# Fitting a nanobody to a helical face of a DUF4031 protein

A surface rich in methionine, leucine and aromatic side chains, edged with lysine, arginine and glutamate, poses two chemical problems. A binder must cover the nonpolar patch closely, and it must do so without stranding the nearby charges away from water. Here that surface belongs to a DUF4031 domain-containing protein, and the binder is a nanobody. All structures and outcomes below are computed, so they are plausible but untested predictions.

Target sequence: MTVYVDDMRARFGRMTMCHMIADSDDELHAMADLIGVKRKWHQAPPAHDSHYDIALSKRAKAVAAGAVEITLRQCAAMSAYRRMTQLPLPKPHMAELMFANFIKARNELGRG

Starting nanobody: EVQLVESGGGTVQPGGSLRLSCEVSGTGIRIPNLGWDRQAPGKQRELVATISRKGVAAYADSVKGRFAISRDKDKNTVYLEMNNLKPEDTAVYYCDVFYYDRDTEQYNFSWGQGTQVTVSS

Structure prediction before any mutation:
């Protein structure tokens, strides 16, 4: 049962943002509460695979609380797998291989 | 329409081996990546092995070193060699295909009906 944070660095005003996903919404929301991220940053089906956009300061807190660091490509592939199949998140390296070069990873996760 | 047919499942003792096969057919399939999922009773389904068009493989930690995925590039067939089988490997195993559908110009993911693997003493 795992929460993941990627290494995206997208500017939003004065903040630099990345993605946070989890094996379940319960874990995702619990981590968001723990690190002080409000629900307005949550994106969800049908438009997006469930995730938060979080600032780098919040990312550091998530990692300190046990979140696993992954790449943007891995995060996008994992989310694409779940969105397309409705099955649980696969392991990051397996998702990346299965969806390499065939997925519009960043756009599939939604807005930055 | 894509069709996937899994075969090779069965019952073996712990430490035994099985080889699963999956034939993937259909019109319009391009750039396929192949894999195997499994679902044990009462457990979440998990992706256990993947192989790219170029033959690069990846595995879940629970099967790494014991399972080997391979493919026949000429027949769109994927194999899973399962060695040193354990009771926790008991599951229905599903063949997966991720591909570009030329007719719809979209990427698709499909899987078959599954084949039962039972490891019991």
């Amino acid at each position: 049962m795992t929460v993941y944070v990627d290494d995206m660095r997208a500017r939003f005003g004065r903040m630099t943002m990345c993605h946070m996903i989890a094996d379940s919404d319960d874990e995702l929301h619990a981590m968001a509460d723990l690190i002080g991220v409000k629900r307005k940053w949550h994106q969800a089906p049908p438009a997006h695979d469930s995730h938060y956009d979080i600032a780098l300061s919040k990312r550091a807190k998530a990692v300190a609380a046990g979140a696993v660091e992954i790449t943007l490509r891995q995060c996008a592939a994992m989310s694409a797998y779940r969105r397309m199949t409705q099955l649980p998140l696969p392991k990051p390296h397996m998702a990346e291989l299965m969806f390499a070069n065939f997925i519009k990873a960043r756009n599939e996760l939604g807005r930055g | 329409e894509v069709q996937l047919v899994e075969s090779g499942g069965g019952t073996v003792q712990p430490g035994g081996s099985l080889r699963l096969s999956c034939e993937v057919s259909g019109t319009g399939i391009r750039i396929p990546n192949l894999g195997w999922d499994r679902q044990a009773p009462g457990k979440q389904r998990e992706l256990v092995a993947t192989i790219s068009r170029k033959g690069v493989a990846a595995y879940a930690d629970s099967v790494k070193g014991r399972f080997a995925i391979s493919r026949d590039k000429d027949k769109n067939t994927v194999y899973l060699e399962m060695n040193n089988l354990k009771p926790e490997d008991t599951a229905v195993y599903y063949c997966d295909v991720f591909y570009y559908d030329r007719d719809t110009e979209q990427y698709n993911f499909s899987w078959g009906q599954g084949t039962q693997v039972t490891v019991s003493s």

Numbering runs sequentially along each chain and follows no antibody scheme. The nanobody's three variable loops are CDR1, CDR2 and CDR3. Each candidate is compared with the baseline, the best design up to that point.

## N33L + Y107F

N33L + Y107F scores far below the starting design, with no reliable pose. In the baseline, CDR1 Asn33 hydrogen-bonds to the backbone of target Met98, and CDR3 Tyr107 rests on target Phe102. Leucine cannot make that bond and phenylalanine lacks the hydroxyl, so either loss could matter.

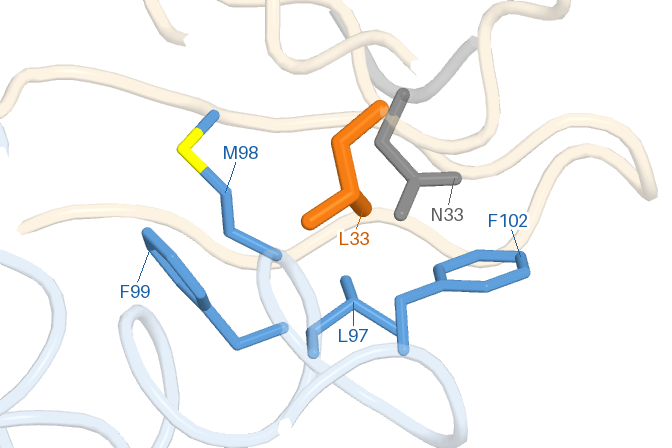
N33L laid onto the earlier pose near target Met98 and Phe102, with the old side chain gray, the new one orange and target residues blue. Only one of the repeated predictions is pictured each time, with dashes for its possible hydrogen bonds; the text counts only contacts that most of the models share.

## F98Y + Y107H

This pair is predicted to destabilize the complex, and its placement is uncertain. CDR3 Phe98 normally nestles among target Met84, Met98, Phe99 and Phe102, where a hydroxyl may be costly to bury. Histidine at binder position 107 also offers target Phe102 a smaller, more polar ring.

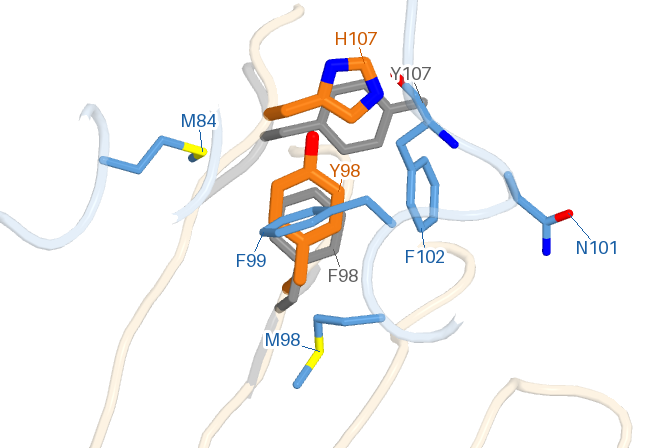
F98Y + Y107H with target Met84, Met98, Phe99 and Phe102.

## L34M + G35L

L34M + G35L is expected to hurt badly, leaving no dependable pose. Both original CDR1 residues only graze target Met98. Replacing glycine with leucine may crowd the interface or disturb the nanobody's fold.

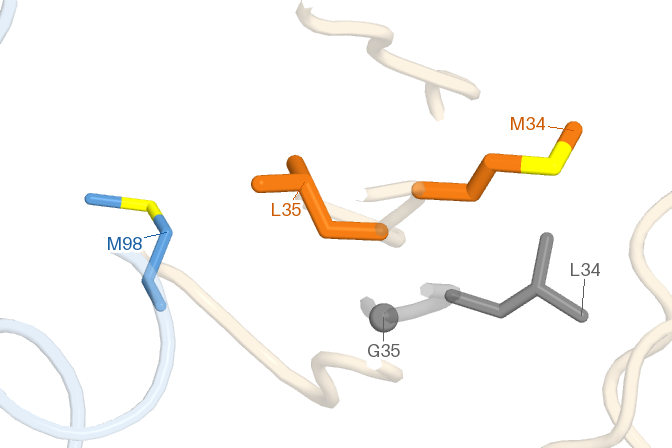
L34M + G35L beside target Met98.

## Y107D

Y107D scores above the baseline and replaces it. The binder's aspartate keeps the contact with target Phe102 and adds a salt bridge to target Arg106, a likely source of the gain.

Other contacts shift too. Binder Arg30 reaches target Leu109, binder Tyr100 meets target Arg106, and binder Ser52 moves from target Leu97 to Asn101. Binder Asn33 loses its backbone hydrogen bond.

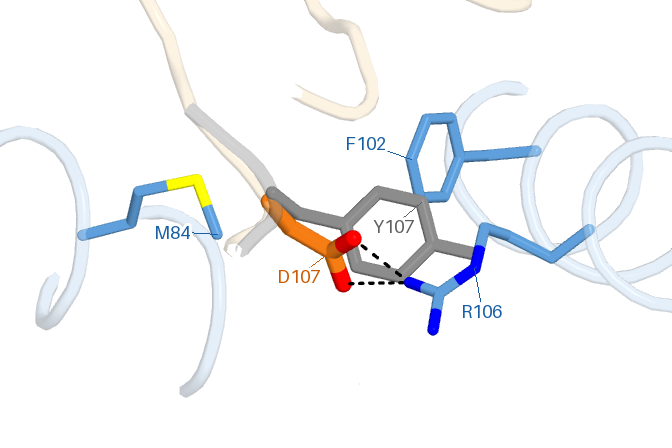
Y107D near target Phe102 and Arg106, with the old binder laid onto the new pose.

## R30K + Y59N

R30K + Y59N falls far below the Asp107 baseline and cannot be placed with confidence. Lysine shortens the CDR1 side chain that lies against target Leu109. CDR2 Tyr59 bonds to target His93 through its backbone, which asparagine also has, so that contact offers no simple explanation.

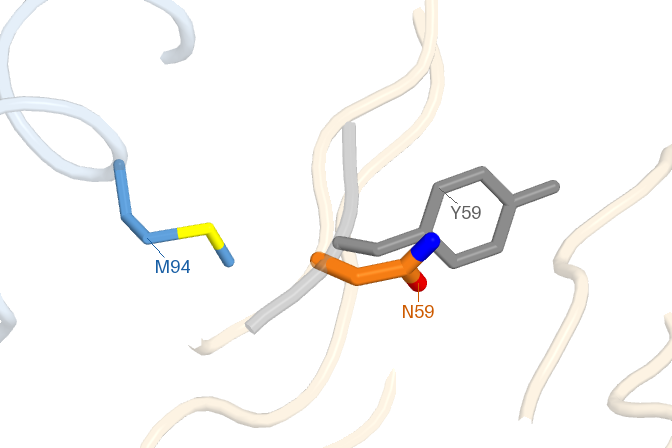
Y59N near target Met94.

## I31D + N108L

Strong destabilization is predicted for I31D + N108L, without a clear pose. CDR1 Ile31 fits against target Phe102, Ala105, Arg106 and Leu109, a largely nonpolar setting that probably disfavors a carboxylate. CDR3 Asn108 only brushes target Met84.

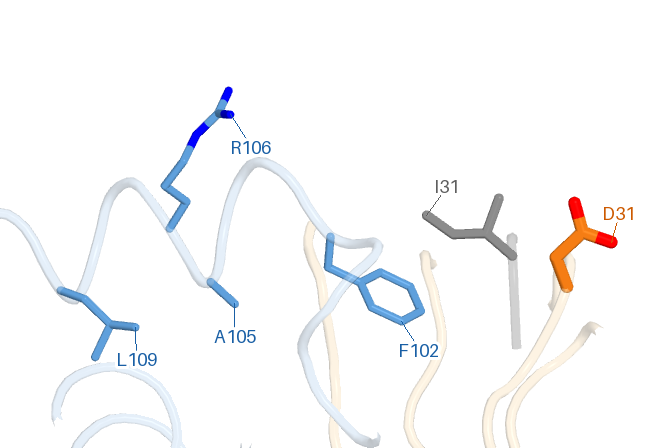
I31D with target Phe102, Ala105, Arg106 and Leu109.

## F98Y + Y99F

F98Y + Y99F scores far below the baseline. Binder Tyr98 keeps target Met84, Phe99 and Phe102 but loses Met98, while binder position 99 gives up its faint touch on target Phe102. Binder Arg30 and Ser52 also lose their packing, suggesting that these small CDR3 changes unsettle the other loops.

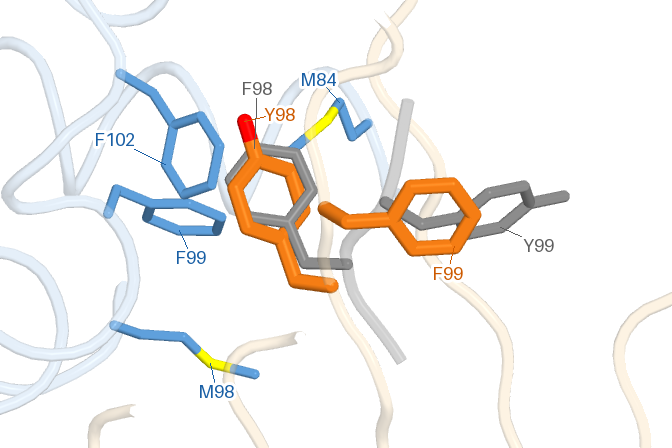
F98Y + Y99F with target Met84, Met98, Phe99 and Phe102.

## Y99K + Y100R

These mutations are expected to hurt severely, and no trustworthy pose emerges. They replace adjacent CDR3 rings with positive charges. Binder Tyr100 lies on target Phe102 and Arg106, so an arginine there may both lose packing and meet repulsion.

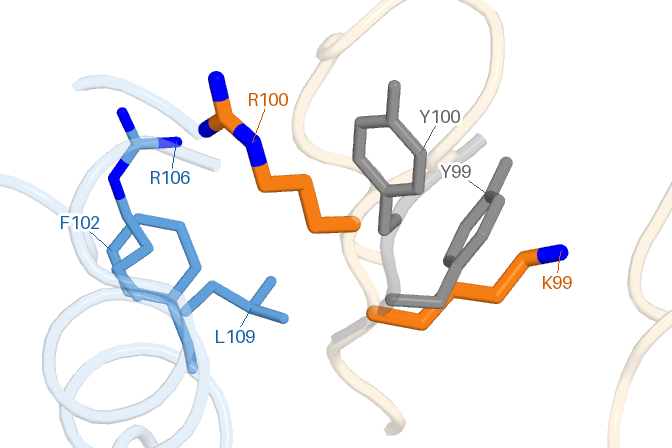
Y99K + Y100R near target Phe102, Arg106 and Leu109.

## D107W + F109P

D107W + F109P scores below the baseline. Binder Trp107 touches target Met84 and Phe102 but forfeits the salt bridge. In CDR3, Phe109 spans target Tyr81, Met84, Thr85 and Met98, whereas proline reaches only Thr85. Binder Phe98 picks up target Tyr81 and Thr85, apparently without making up the difference.

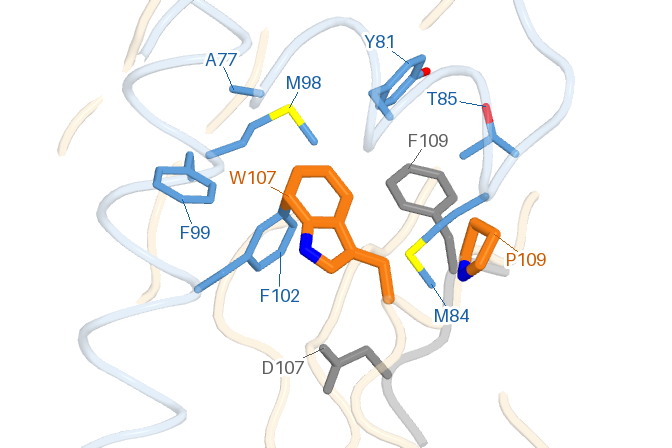
D107W + F109P with target Tyr81, Met84, Thr85, Met98 and Phe102.

## S52T

S52T scores about level with the baseline, which stays in place. Threonine's extra methyl lets this CDR2 residue touch target Leu97 as well as Asn101, but the added contact brings no clear predicted benefit.

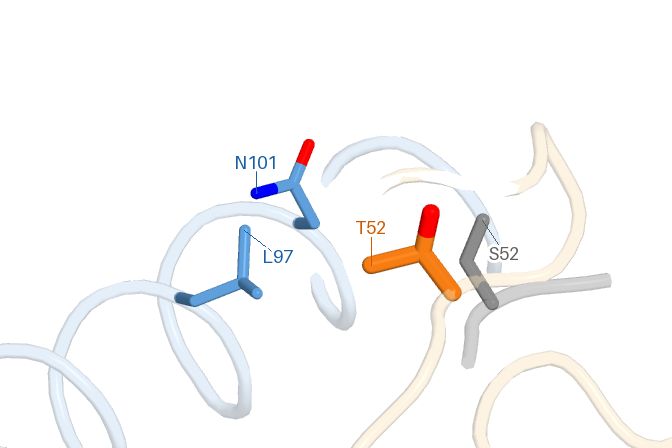
S52T beside target Leu97 and Asn101.

## Y99I

On its own, Y99I is predicted to destabilize the complex greatly, and the pose becomes uncertain. Binder Tyr99 hardly meets target Phe102, so direct contacts do not explain this. The tyrosine may instead support the shape of CDR3.

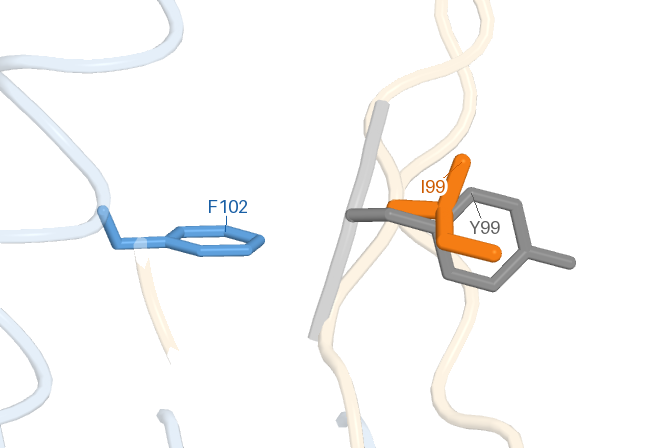
Y99I near target Phe102.

## N33F

N33F lands far below the baseline, with no convincing pose. Binder Asn33 now sits at the margins of target Met98, Asn101 and Phe102. With the loop and its neighbors arranged this way, a phenyl ring may lack room.

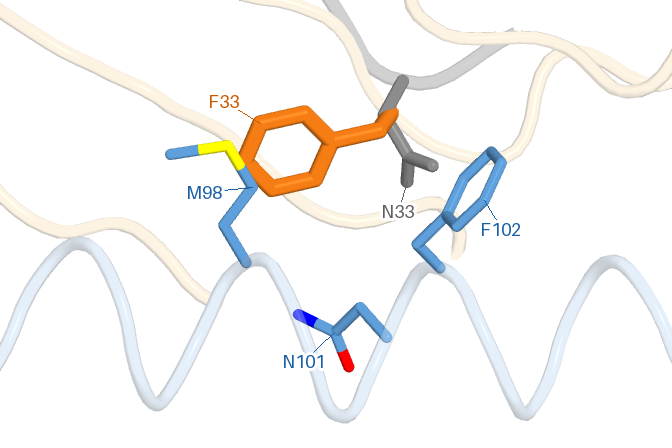
N33F with target Met98, Asn101 and Phe102.

## A58M + Y100V

A58M + Y100V is expected to hurt considerably and yields no reliable pose. CDR2 Ala58 already touches target Met94, so methionine may overfill that space. Valine at binder position 100 removes the ring that covers target Phe102 and Arg106.

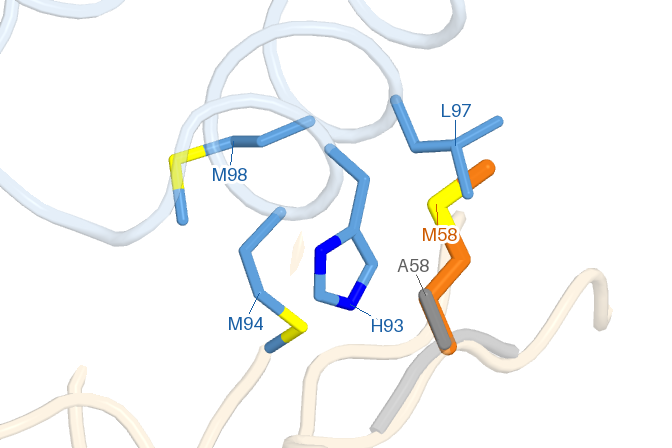
A58M laid onto the earlier pose near target His93, Met94, Leu97 and Met98.

## I31P + F109Y

This candidate scores below the baseline. Binder Pro31 holds none of isoleucine's contacts with the target helix from Phe102 to Leu109, and binder Tyr109 retains only target Thr85. Binder Leu47 and Phe98 gain target Tyr81, but the lost nonpolar coverage seems to count for more.

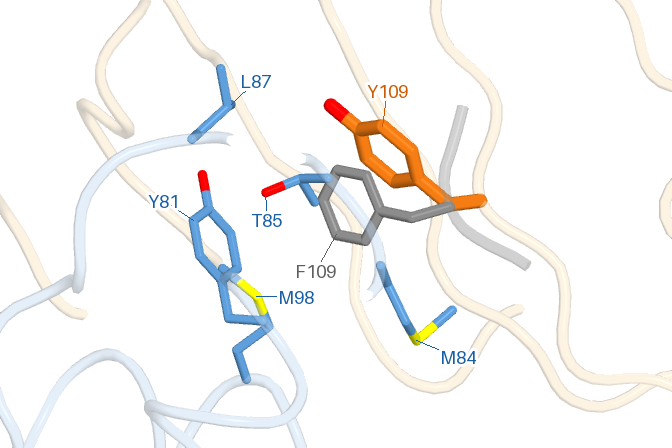
F109Y with target Tyr81, Met84, Thr85, Leu87 and Met98.

## A58R + Y59P

A58R + Y59P is predicted to be heavily destabilizing, with its pose unresolved. Arginine brings bulk and charge to the CDR2 position facing target Met94. Proline restricts the backbone and removes its NH, which could disrupt the binder's hydrogen bond to target His93.

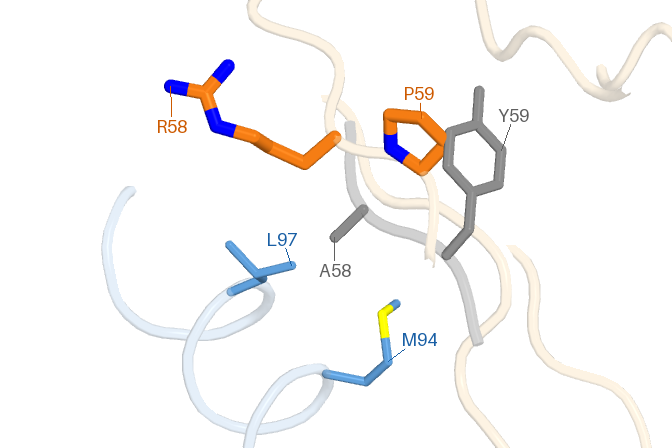
A58R + Y59P near target Met94 and Leu97.

## Y59A + F98I

Y59A + F98I scores far below the baseline, again without a dependable pose. Alanine strips a ring from CDR2, and isoleucine probably fills the space between target Met84 and Phe102 less well than binder Phe98 does. Their separate effects are unknown.

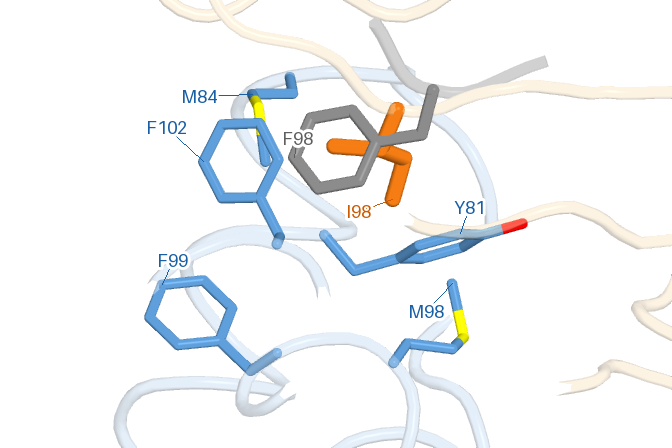
F98I with target Tyr81, Met84, Met98, Phe99 and Phe102.

## S52T + D107W

Together, S52T + D107W are predicted to stabilize the complex, and both enter the baseline. Binder Trp107 trades the salt bridge for packing on target Asn101 and Phe102, while binder Thr52 settles on target Leu97. Binder Asn33 regains its bond to the target Met98 backbone, although binder Arg30 and Tyr100 let go of target Leu109 and Arg106, respectively.

Since S52T alone is neutral, the tryptophan or the combination probably supplies the gain. Unlike the earlier D107W candidate, this one keeps binder Phe109.

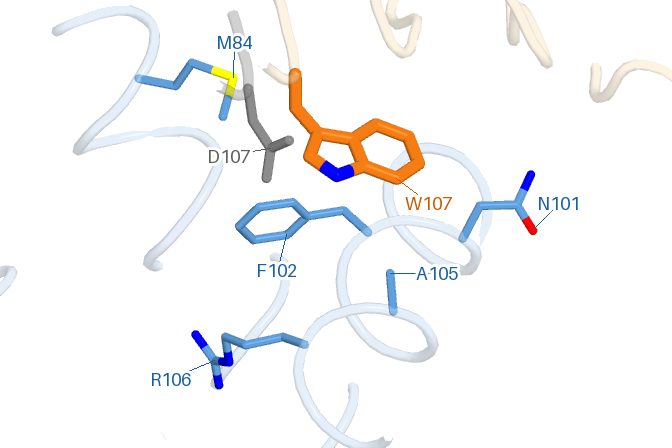
D107W with target Asn101, Phe102, Ala105 and Arg106.

## F98H + F109Y

F98H + F109Y is expected to hurt sharply, and the model finds no secure pose. Both CDR3 phenylalanines lie against target Met84, Met98 and Phe99. Making their rings more polar probably raises the cost of burying them there.

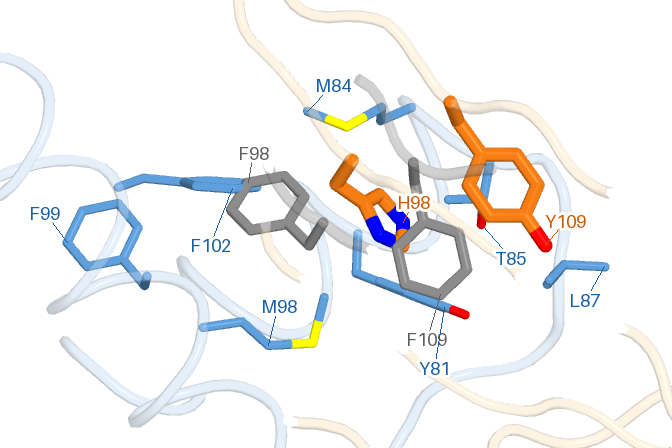
F98H + F109Y with target Tyr81, Met84, Met98, Phe99 and Phe102.

## P32I + N33F

P32I + N33F scores above the baseline and is carried forward. Binder Pro32 has no lasting target contact, whereas Ile32 packs against target Asn101 and Ala105. Binder Phe33 exchanges the hydrogen bond for nonpolar contact with target Met98. Binder Arg30 gains a salt bridge to target Glu108, though binder Lys54 comes close to the like-charged target Lys104.

N33F alone scores poorly on the previous baseline. Removing the proline may let CDR1 accommodate the ring, but Thr52 and Trp107 have also arrived since then and could contribute.

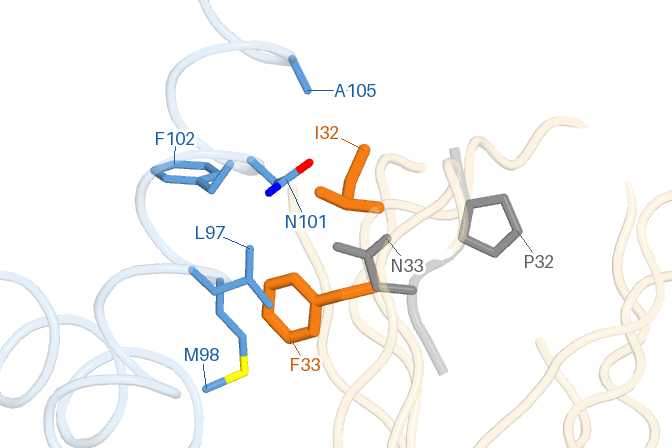
P32I + N33F with target Met98, Asn101, Phe102 and Ala105.

## The resulting design

The best design carries P32I + N33F + S52T + Y107W relative to the start. It scores far above the starting nanobody, and its interface is predicted with confidence.

Final sequence: EVQLVESGGGTVQPGGSLRLSCEVSGTGIRIIFLGWDRQAPGKQRELVATITRKGVAAYADSVKGRFAISRDKDKNTVYLEMNNLKPEDTAVYYCDVFYYDRDTEQWNFSWGQGTQVTVSS

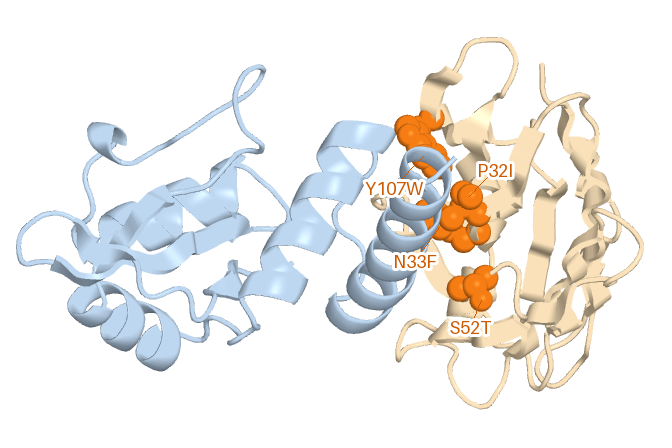
The final complex, with the target pale blue, the binder pale orange and side chains that differ from the start as orange spheres.

## What this target wants

The predictions favor broad nonpolar coverage. In CDR3, that means Phe98 against target Met84 and Phe102, Phe109 against target Thr85 and Leu87, and Tyr100 against target Leu109. Binder position 107 can use aspartate to pair with target Arg106, but the best design has tryptophan spanning target Phe102, Ala105, Arg106 and Leu109.

In CDR1, the predictions favor Ile32 and Phe33 as a pair, with Ile31 retained and Arg30 meeting target Glu108. In CDR2, compact Thr50, Thr52, Val56 and Ala58 line target Met94, Leu97, Met98 and Asn101, while the Tyr59 backbone bonds to target His93. Framework Leu47 adds cover over the same methionines, and framework Gln44, Arg45 and Trp111 meet the target loop at Leu87 and Pro88.

The predictions argue against polar rings at binder positions 98 and 109, bulk at 35 or 58, positive charges at 99 and 100, and prolines at 31, 59 or 109. These warnings come from paired mutations, so individual blame is uncertain. Binder Tyr99 is worth keeping despite its slight contact, and a large ring at binder position 33 is favored only with suitable surrounding residues.